Scientist: A glutamate on a target loop meets both a tyrosine and a lysine of our binder, a nanobody. The target is a YABBY protein C-terminal domain-containing protein from Agaricomycetes.

Target sequence: MAPTTTTKAATQKPAKKTKSTGGGGRKKLTPFNKFMQTEMQRLKEDEPDLQHKERFKLATANWKHAPENPKKVA

Starting nanobody: QVQLVESGGGLVQAGGSLRLSCAASGFISSIFGTAWFRRAPGKEREFVAAIYFIEDITFYTDSVKGRFTISRDHAKNTVSLQMNSLRPEDTAVYYCATKGRGPPYSYWGQGTRVTVSA

The predicted pose of the binder on its target:
């Protein structure tokens, strides 16, 4: 598993700097990464006829309008 | 709760065009997208195209790309499938189906028959 900004919600660790710190601190998920993690799992279940890249396109459109997005499009 | 009515099917010669429509009524505020599927004789139902109402994002199966266009009329709650350059292998019953919050497709129409003669 890549300890990247895609997760989030983990504990408060040495944030925003390096991802693979030697001791294995884990970056917090950004709001985007938290949203995308959950949304891509939902779309995998709800959209079996779409390919992964198509689900990703739909998920990013949903993020643009999501209440969790500080820059959401109304 | 949601009713879907397809229209626009018929008989057409290869190379011709048809426009299918899917009109939705009922509790339509729960619909997040609409897709077209088709079932040819002796075959399983297959995905053709979809439009998702978030930004009207569209997707197509490879065999229809460049020939079919899915579109939405927000005022009429209608989704259309413009089918150009039709081929005999496009012959099928075409169904529209809606996406709600639950399983992939919550409501289905009864289908409209498209026959493309050589």
């Amino acid at each position: 598993m890549a300890p990247t900004t895609t997760t989030k919600a983990a504990t408060q660790k040495p944030a925003k700097k390096t991802k693979s710190t030697g001791g294995g601190g884990r970056k917090k998920l950004t709001p985007f990464n938290k949203f995308m993690q959950t949304e891509m799992q939902r779309l995998k279940e709800d959209e079996p006829d779409l390919q992964h890249k198509e689900r990703f396109k739909l998920a990013t459109a949903n993020w643009k309008h999501a209440p969790e997005n500080p820059k959401k499009v109304a | 709760q949601v009713q879907l009515v397809e229209s626009g099917g018929g008989l057409v010669q290869a190379g011709g065009s048809l426009r299918l429509s899917c009109a939705a009524s009922g509790f339509i505020s729960s619909i997040f997208g609409t897709a077209w599927f088709r079932r040819a004789p002796g075959k399983e139902r297959e995905f053709v195209a979809a439009i998702y109402f978030i930004e009207d994002i569209t997707f197509y199966t490879d065999s229809v790309k460049g020939r079919f266009t899915i579109s939405r009329d927000h005022a009429k709650n209608t989704v259309s499938l413009q089918m150009n350059s039709l081929r005999p292998e496009d012959t099928a019953v075409y169904y529209c189906a809606t996406k709600g919050r639950g399983p992939p497709y919550s409501y289905w129409g009864q289908g409209t028959r498209v026959t493309v003669s050589a």

Colleague: That glutamate is E47, and its binder partners are Y52 and K99, numbering sequentially along each chain. Every structure and outcome here comes from computation, and none is a measurement.

Scientist: What does the binder substitution I54V do in CDR2?

Colleague: It is predicted to be neutral, so I54 stays. Isoleucine rests against target helix residues A61 and H65, while valine, one carbon smaller, meets A61 and N62. Either branched side chain seems to suit this surface.

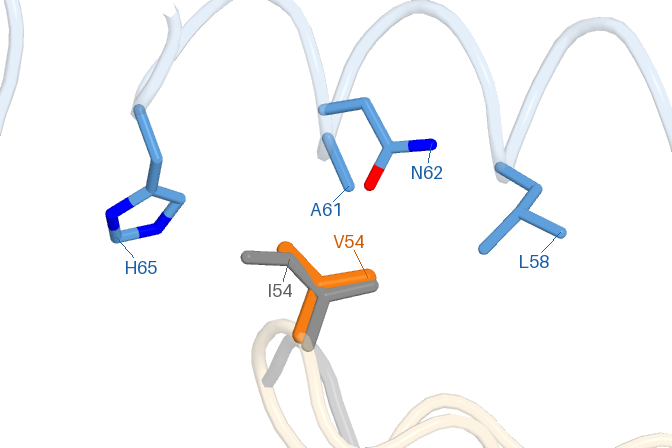
I54V near target L58, A61, N62 and H65, with the old side chain gray, the new one orange and target residues blue. Only one of the repeated predictions is pictured each time, with dashes for its possible hydrogen bonds; some don't hold up in repeat predictions, and the text doesn't count them.

Scientist: And Y52D in CDR2 with P104E in CDR3?

Colleague: Predicted binding is weaker, and the starting design stands. Y52 hydrogen-bonds to target E47 and lies against L50 and L58, while binder P104 touches target D46 and P48. The mutant cannot be placed reliably. Two added carboxylates may be repelled by this acidic region, though their effects cannot be separated.

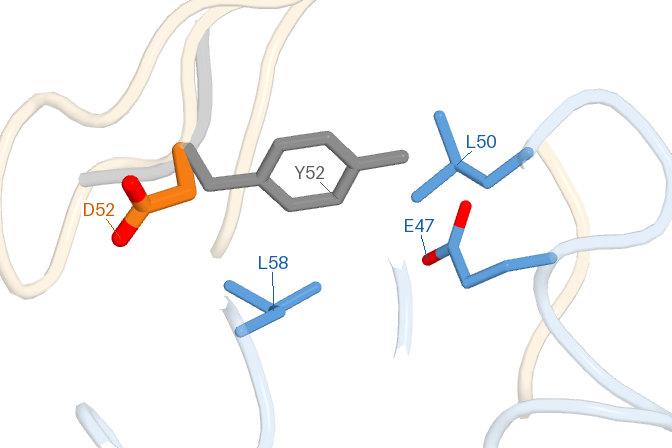
Y52D, laid onto the earlier design's pose, with target E47, L50 and L58.

Scientist: What about G102D with P104R, both in CDR3?

Colleague: The pair is predicted to be beneficial, giving the best design so far. G102 only grazes target D46, and P104 rests on D46 and P48, but neither replacement holds a steady contact. Binder I54 adds target N62. Arginine may suit the acidic surroundings, yet the contacts do not clearly explain the gain.

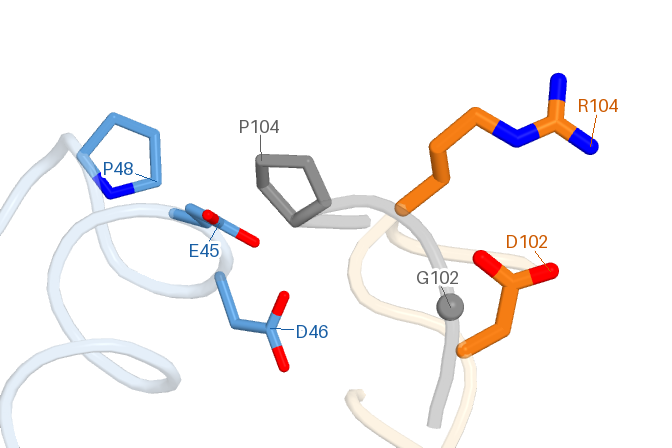
P104R and G102D with target E45, D46 and P48.

Scientist: On that background, how do I54Q and I57Q fare in CDR2?

Colleague: The modelled interface deteriorates, so both isoleucines stay. Q54 hydrogen-bonds to target N62 and keeps H65 but leaves A61, and binder position 57 shifts from target K57 to A61. Binder D62 and K65 gain polar contacts with target Q51 and E54, while binder Y52 loses target L50. The new polar bonds apparently fail to make up for lost hydrophobic packing.

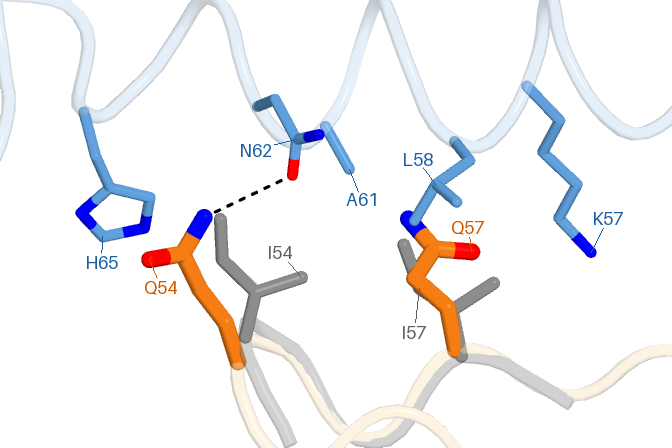
I54Q and I57Q with target K57, L58, A61, N62 and H65.

Scientist: What does I54V do with the altered CDR3 in place?

Colleague: Predicted binding is about the same, and I54 is retained. Valine keeps target A61 and H65 but gives up N62, while binder I57 picks up target A61, perhaps offsetting the loss.

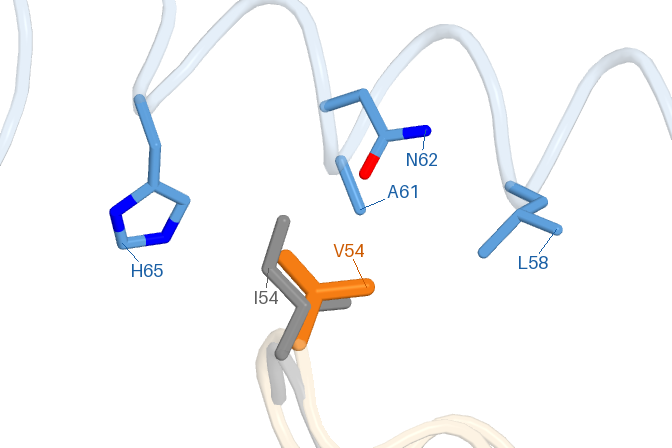
I54V with target L58, A61, N62 and H65.

Scientist: How about F59W in CDR2 with P103Y in CDR3?

Colleague: This mutant is predicted to be strongly deleterious and is set aside. F59 nestles among target L50, E54, K57 and L58, and binder P103 leans on target D46. No dependable pose emerges with the larger rings. Crowding is plausible at either position.

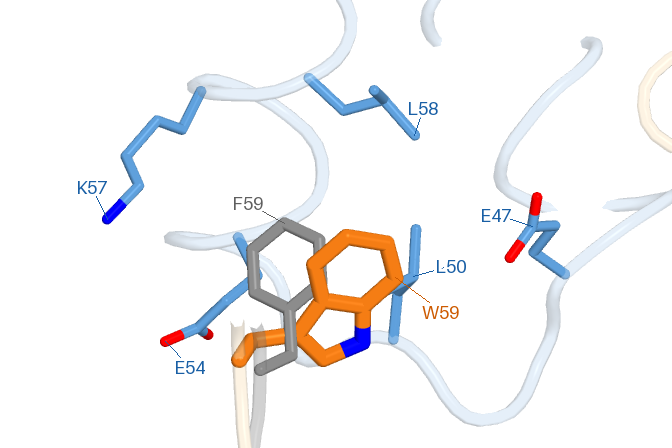
F59W with target E47, L50, E54, K57 and L58.

Scientist: And P103L alone?

Colleague: Predicted binding is far weaker, so proline stays. P103 touches target D46, whereas the leucine mutant has no trustworthy placement. A bulky hydrophobic side chain may be a poor neighbor for that aspartate, or it may reshape the loop.

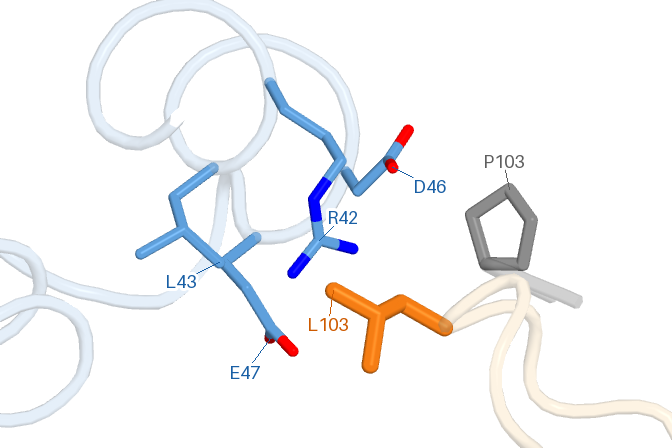
P103L with target R42, L43, D46 and E47.

Scientist: What happens with I57L in CDR2?

Colleague: It is predicted to boost binding and joins the best design so far. Isoleucine touches only target K57, while leucine reaches target L58 too. The two side chains are the same size, but leucine branches farther from the backbone, which probably fits this hydrophobic spot on the helix better.

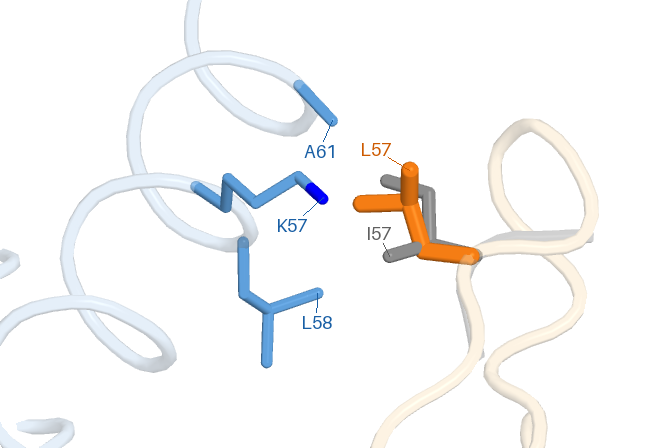
I57L with target K57, L58 and A61.

Scientist: What about P103K with R104G?

Colleague: Together they are predicted to be harmless, but neither is adopted. Lysine only brushes target D46, where proline sits more closely, and position 104 has no steady partner before or after. Binder D102 gains a salt bridge to target R42, which may compensate. Proline is evidently not essential at 103.

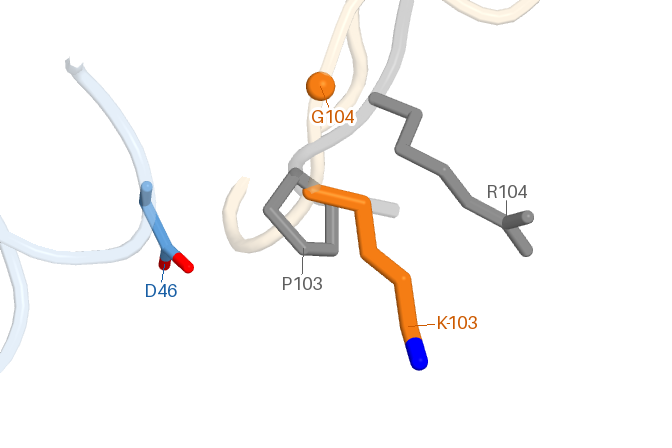
P103K and R104G with target D46.

Scientist: And D102G with P103T?

Colleague: The modelled interface improves, making this the best design so far. The restored glycine skims target R42 and D46, where aspartate has no lasting contact, and threonine touches D46 more lightly than proline. The gains lie elsewhere: binder F32 meets target L58, the backbone of binder R101 hydrogen-bonds to target R42, and binder R104 hydrogen-bonds to the backbone of target E45. A more pliable loop may let these neighbors settle, though neither substitution can take the credit alone.

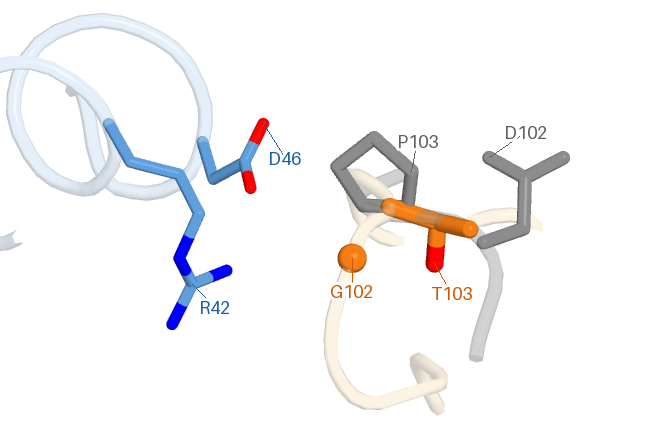
P103T and D102G with target R42 and D46.

Scientist: From there, what does L57F do?

Colleague: It is predicted to diminish binding sharply, so L57 stays. Phenylalanine keeps target K57 and L58 and adds A61. However, binder F37 loses target D49, binder E55 loses its hydrogen bond to target H65, and binder F59 loses target K57. The ring may act as a wedge, making a local contact at the expense of the wider fit.

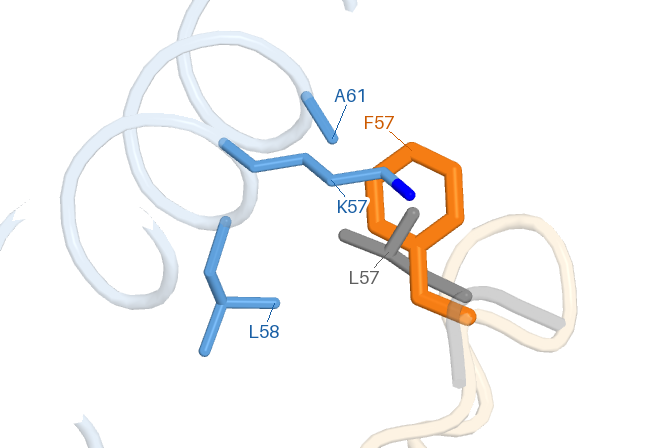
L57F with target K57, L58 and A61.

Scientist: How does F59W fare alongside T103D?

Colleague: The pair is predicted to be very harmful and is dropped. F59 sits among target L50, E54, K57 and L58, and binder T103 grazes target D46, but the mutant's pose is too uncertain to read. Tryptophan may be too large, and aspartate may repel D46. Both mutants carrying F59W fare badly, yet both also alter position 103.

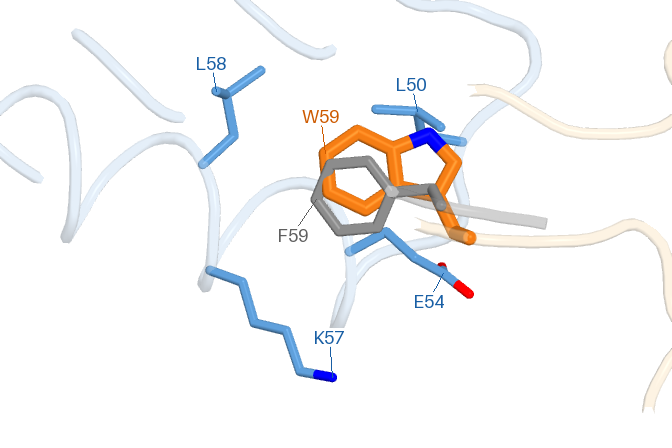
F59W with target L50, E54, K57 and L58.

Scientist: What about R101Y in CDR3?

Colleague: The modelled interface is about as good, and R101 remains. Arginine bonds to target R42 through its backbone but brings two positive charges close together. Tyrosine removes that pairing, lies against R42 and hydrogen-bonds to target E39 and R42. The contacts do not explain why this brings no gain.

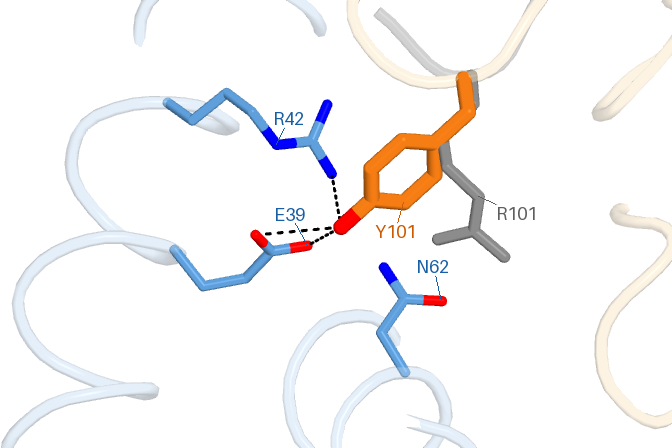
R101Y with target E39, R42 and N62.

Scientist: And I54V, now that the binder has L57 and T103?

Colleague: It is again predicted to be neutral, leaving I54 in place. Valine holds target A61 and H65 and loses N62, which suggests that this contact matters little.

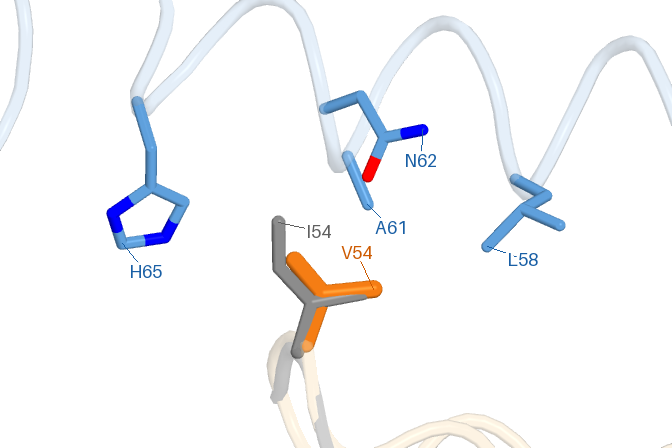
I54V beside target L58, A61, N62 and H65.

Scientist: What do T103S and R104G do together?

Colleague: They are predicted to be deleterious, so neither is kept. Serine engages target D46 more closely than threonine, adding a backbone hydrogen bond, and binder K99 bonds to the backbone of D46. But glycine lacks the arginine's bond to target E45 and scarcely reaches D46. Binder F32 and K99 also lose packing against target L58 and E47, respectively, and binder R101 loses its bond to target R42. R104 may help position this version of the loop, although R104G is tolerated in the earlier pairing with P103K.

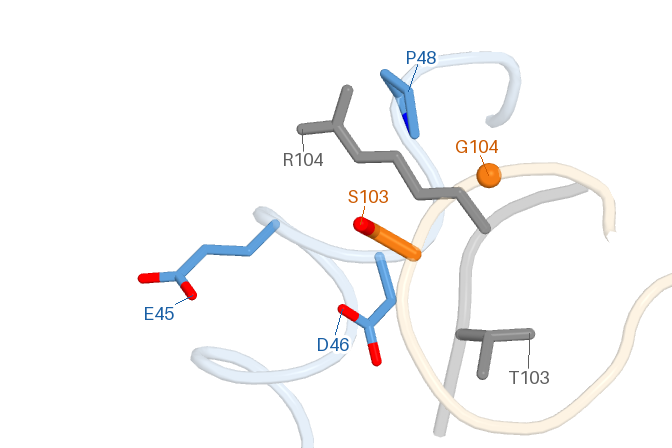
R104G and T103S with target E45, D46 and P48.

Scientist: How about I54V with F59P?

Colleague: Predicted binding is much weaker, and the best design so far is unchanged. I54 covers target A61, N62 and H65, and binder F59 spans target L50, E54, K57 and L58, while the mutant finds no convincing pose. Since I54V alone is neutral, F59P is the likely cause. Proline removes the aromatic ring and may distort the backbone.

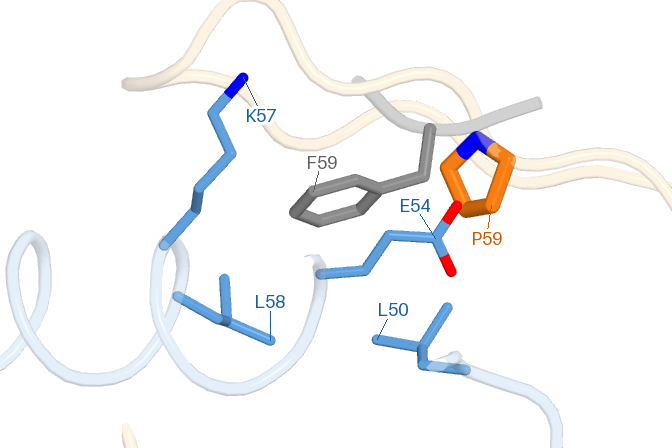
F59P with target L50, E54, K57 and L58.

Scientist: And E55Y in CDR2 with K99Y in CDR3?

Colleague: The modelled interface deteriorates greatly, and the mutant is discarded. E55 forms a salt bridge with target K64 and a hydrogen bond with H65, while binder K99 pairs with target E47. The mutant docks differently, with Y55 against target Q37, and Y99 against target T38 and R42 and hydrogen-bonded to E39. Losing both charge pairs may free the binder from its original position.

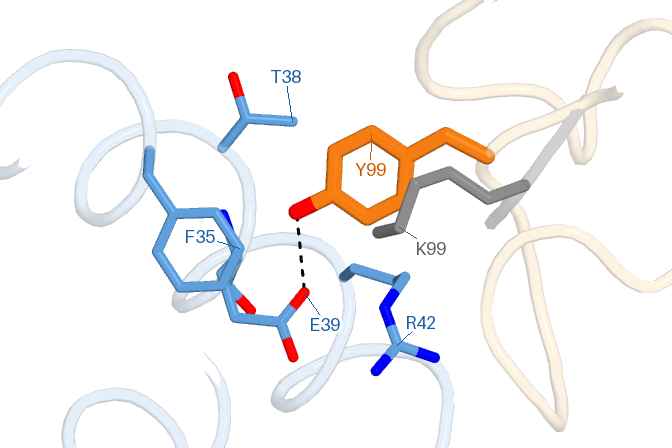
K99Y, with the old binder laid onto the new pose, near target F35, T38, E39 and R42.

Scientist: Which design comes out best overall?

Colleague: The one carrying I57L, P103T and P104R. Its predicted binding is far stronger than that of the starting design, though confidence in the modelled interface is moderate.

Final nanobody: QVQLVESGGGLVQAGGSLRLSCAASGFISSIFGTAWFRRAPGKEREFVAAIYFIEDLTFYTDSVKGRFTISRDHAKNTVSLQMNSLRPEDTAVYYCATKGRGTRYSYWGQGTRVTVSA

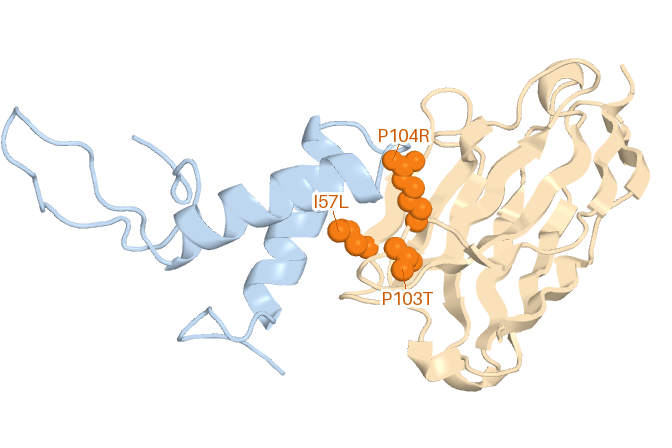
The whole final complex, with the target pale blue, the binder pale orange and side chains that differ from the start as orange spheres.

Scientist: So what does this target want from a binder?

Colleague: The predictions favor a hydrophobic center flanked by matched charges. Binder aromatics F32, Y52 and F59 gather around target L58, joined by a leucine at position 57, while framework F37 and F47 rest on target D49. Isoleucine or valine serves at binder position 54. An acidic E55 pairs with target K64, and a basic K99 with target E47. In CDR3, the favored combination is G102, T103 and R104, with the arginine reaching the backbone of target E45, and position 101 accepts arginine or tyrosine.

The predictions argue against phenylalanine at binder position 57, leucine at 103 and, by inference, proline at 59. Less certainly, because the substitutions come in pairs, they also discourage tryptophan at 59, glutamines at 54 and 57, tyrosines in place of the salt bridges, and acidic side chains at 52, 103 or 104, close to the target's acidic residues.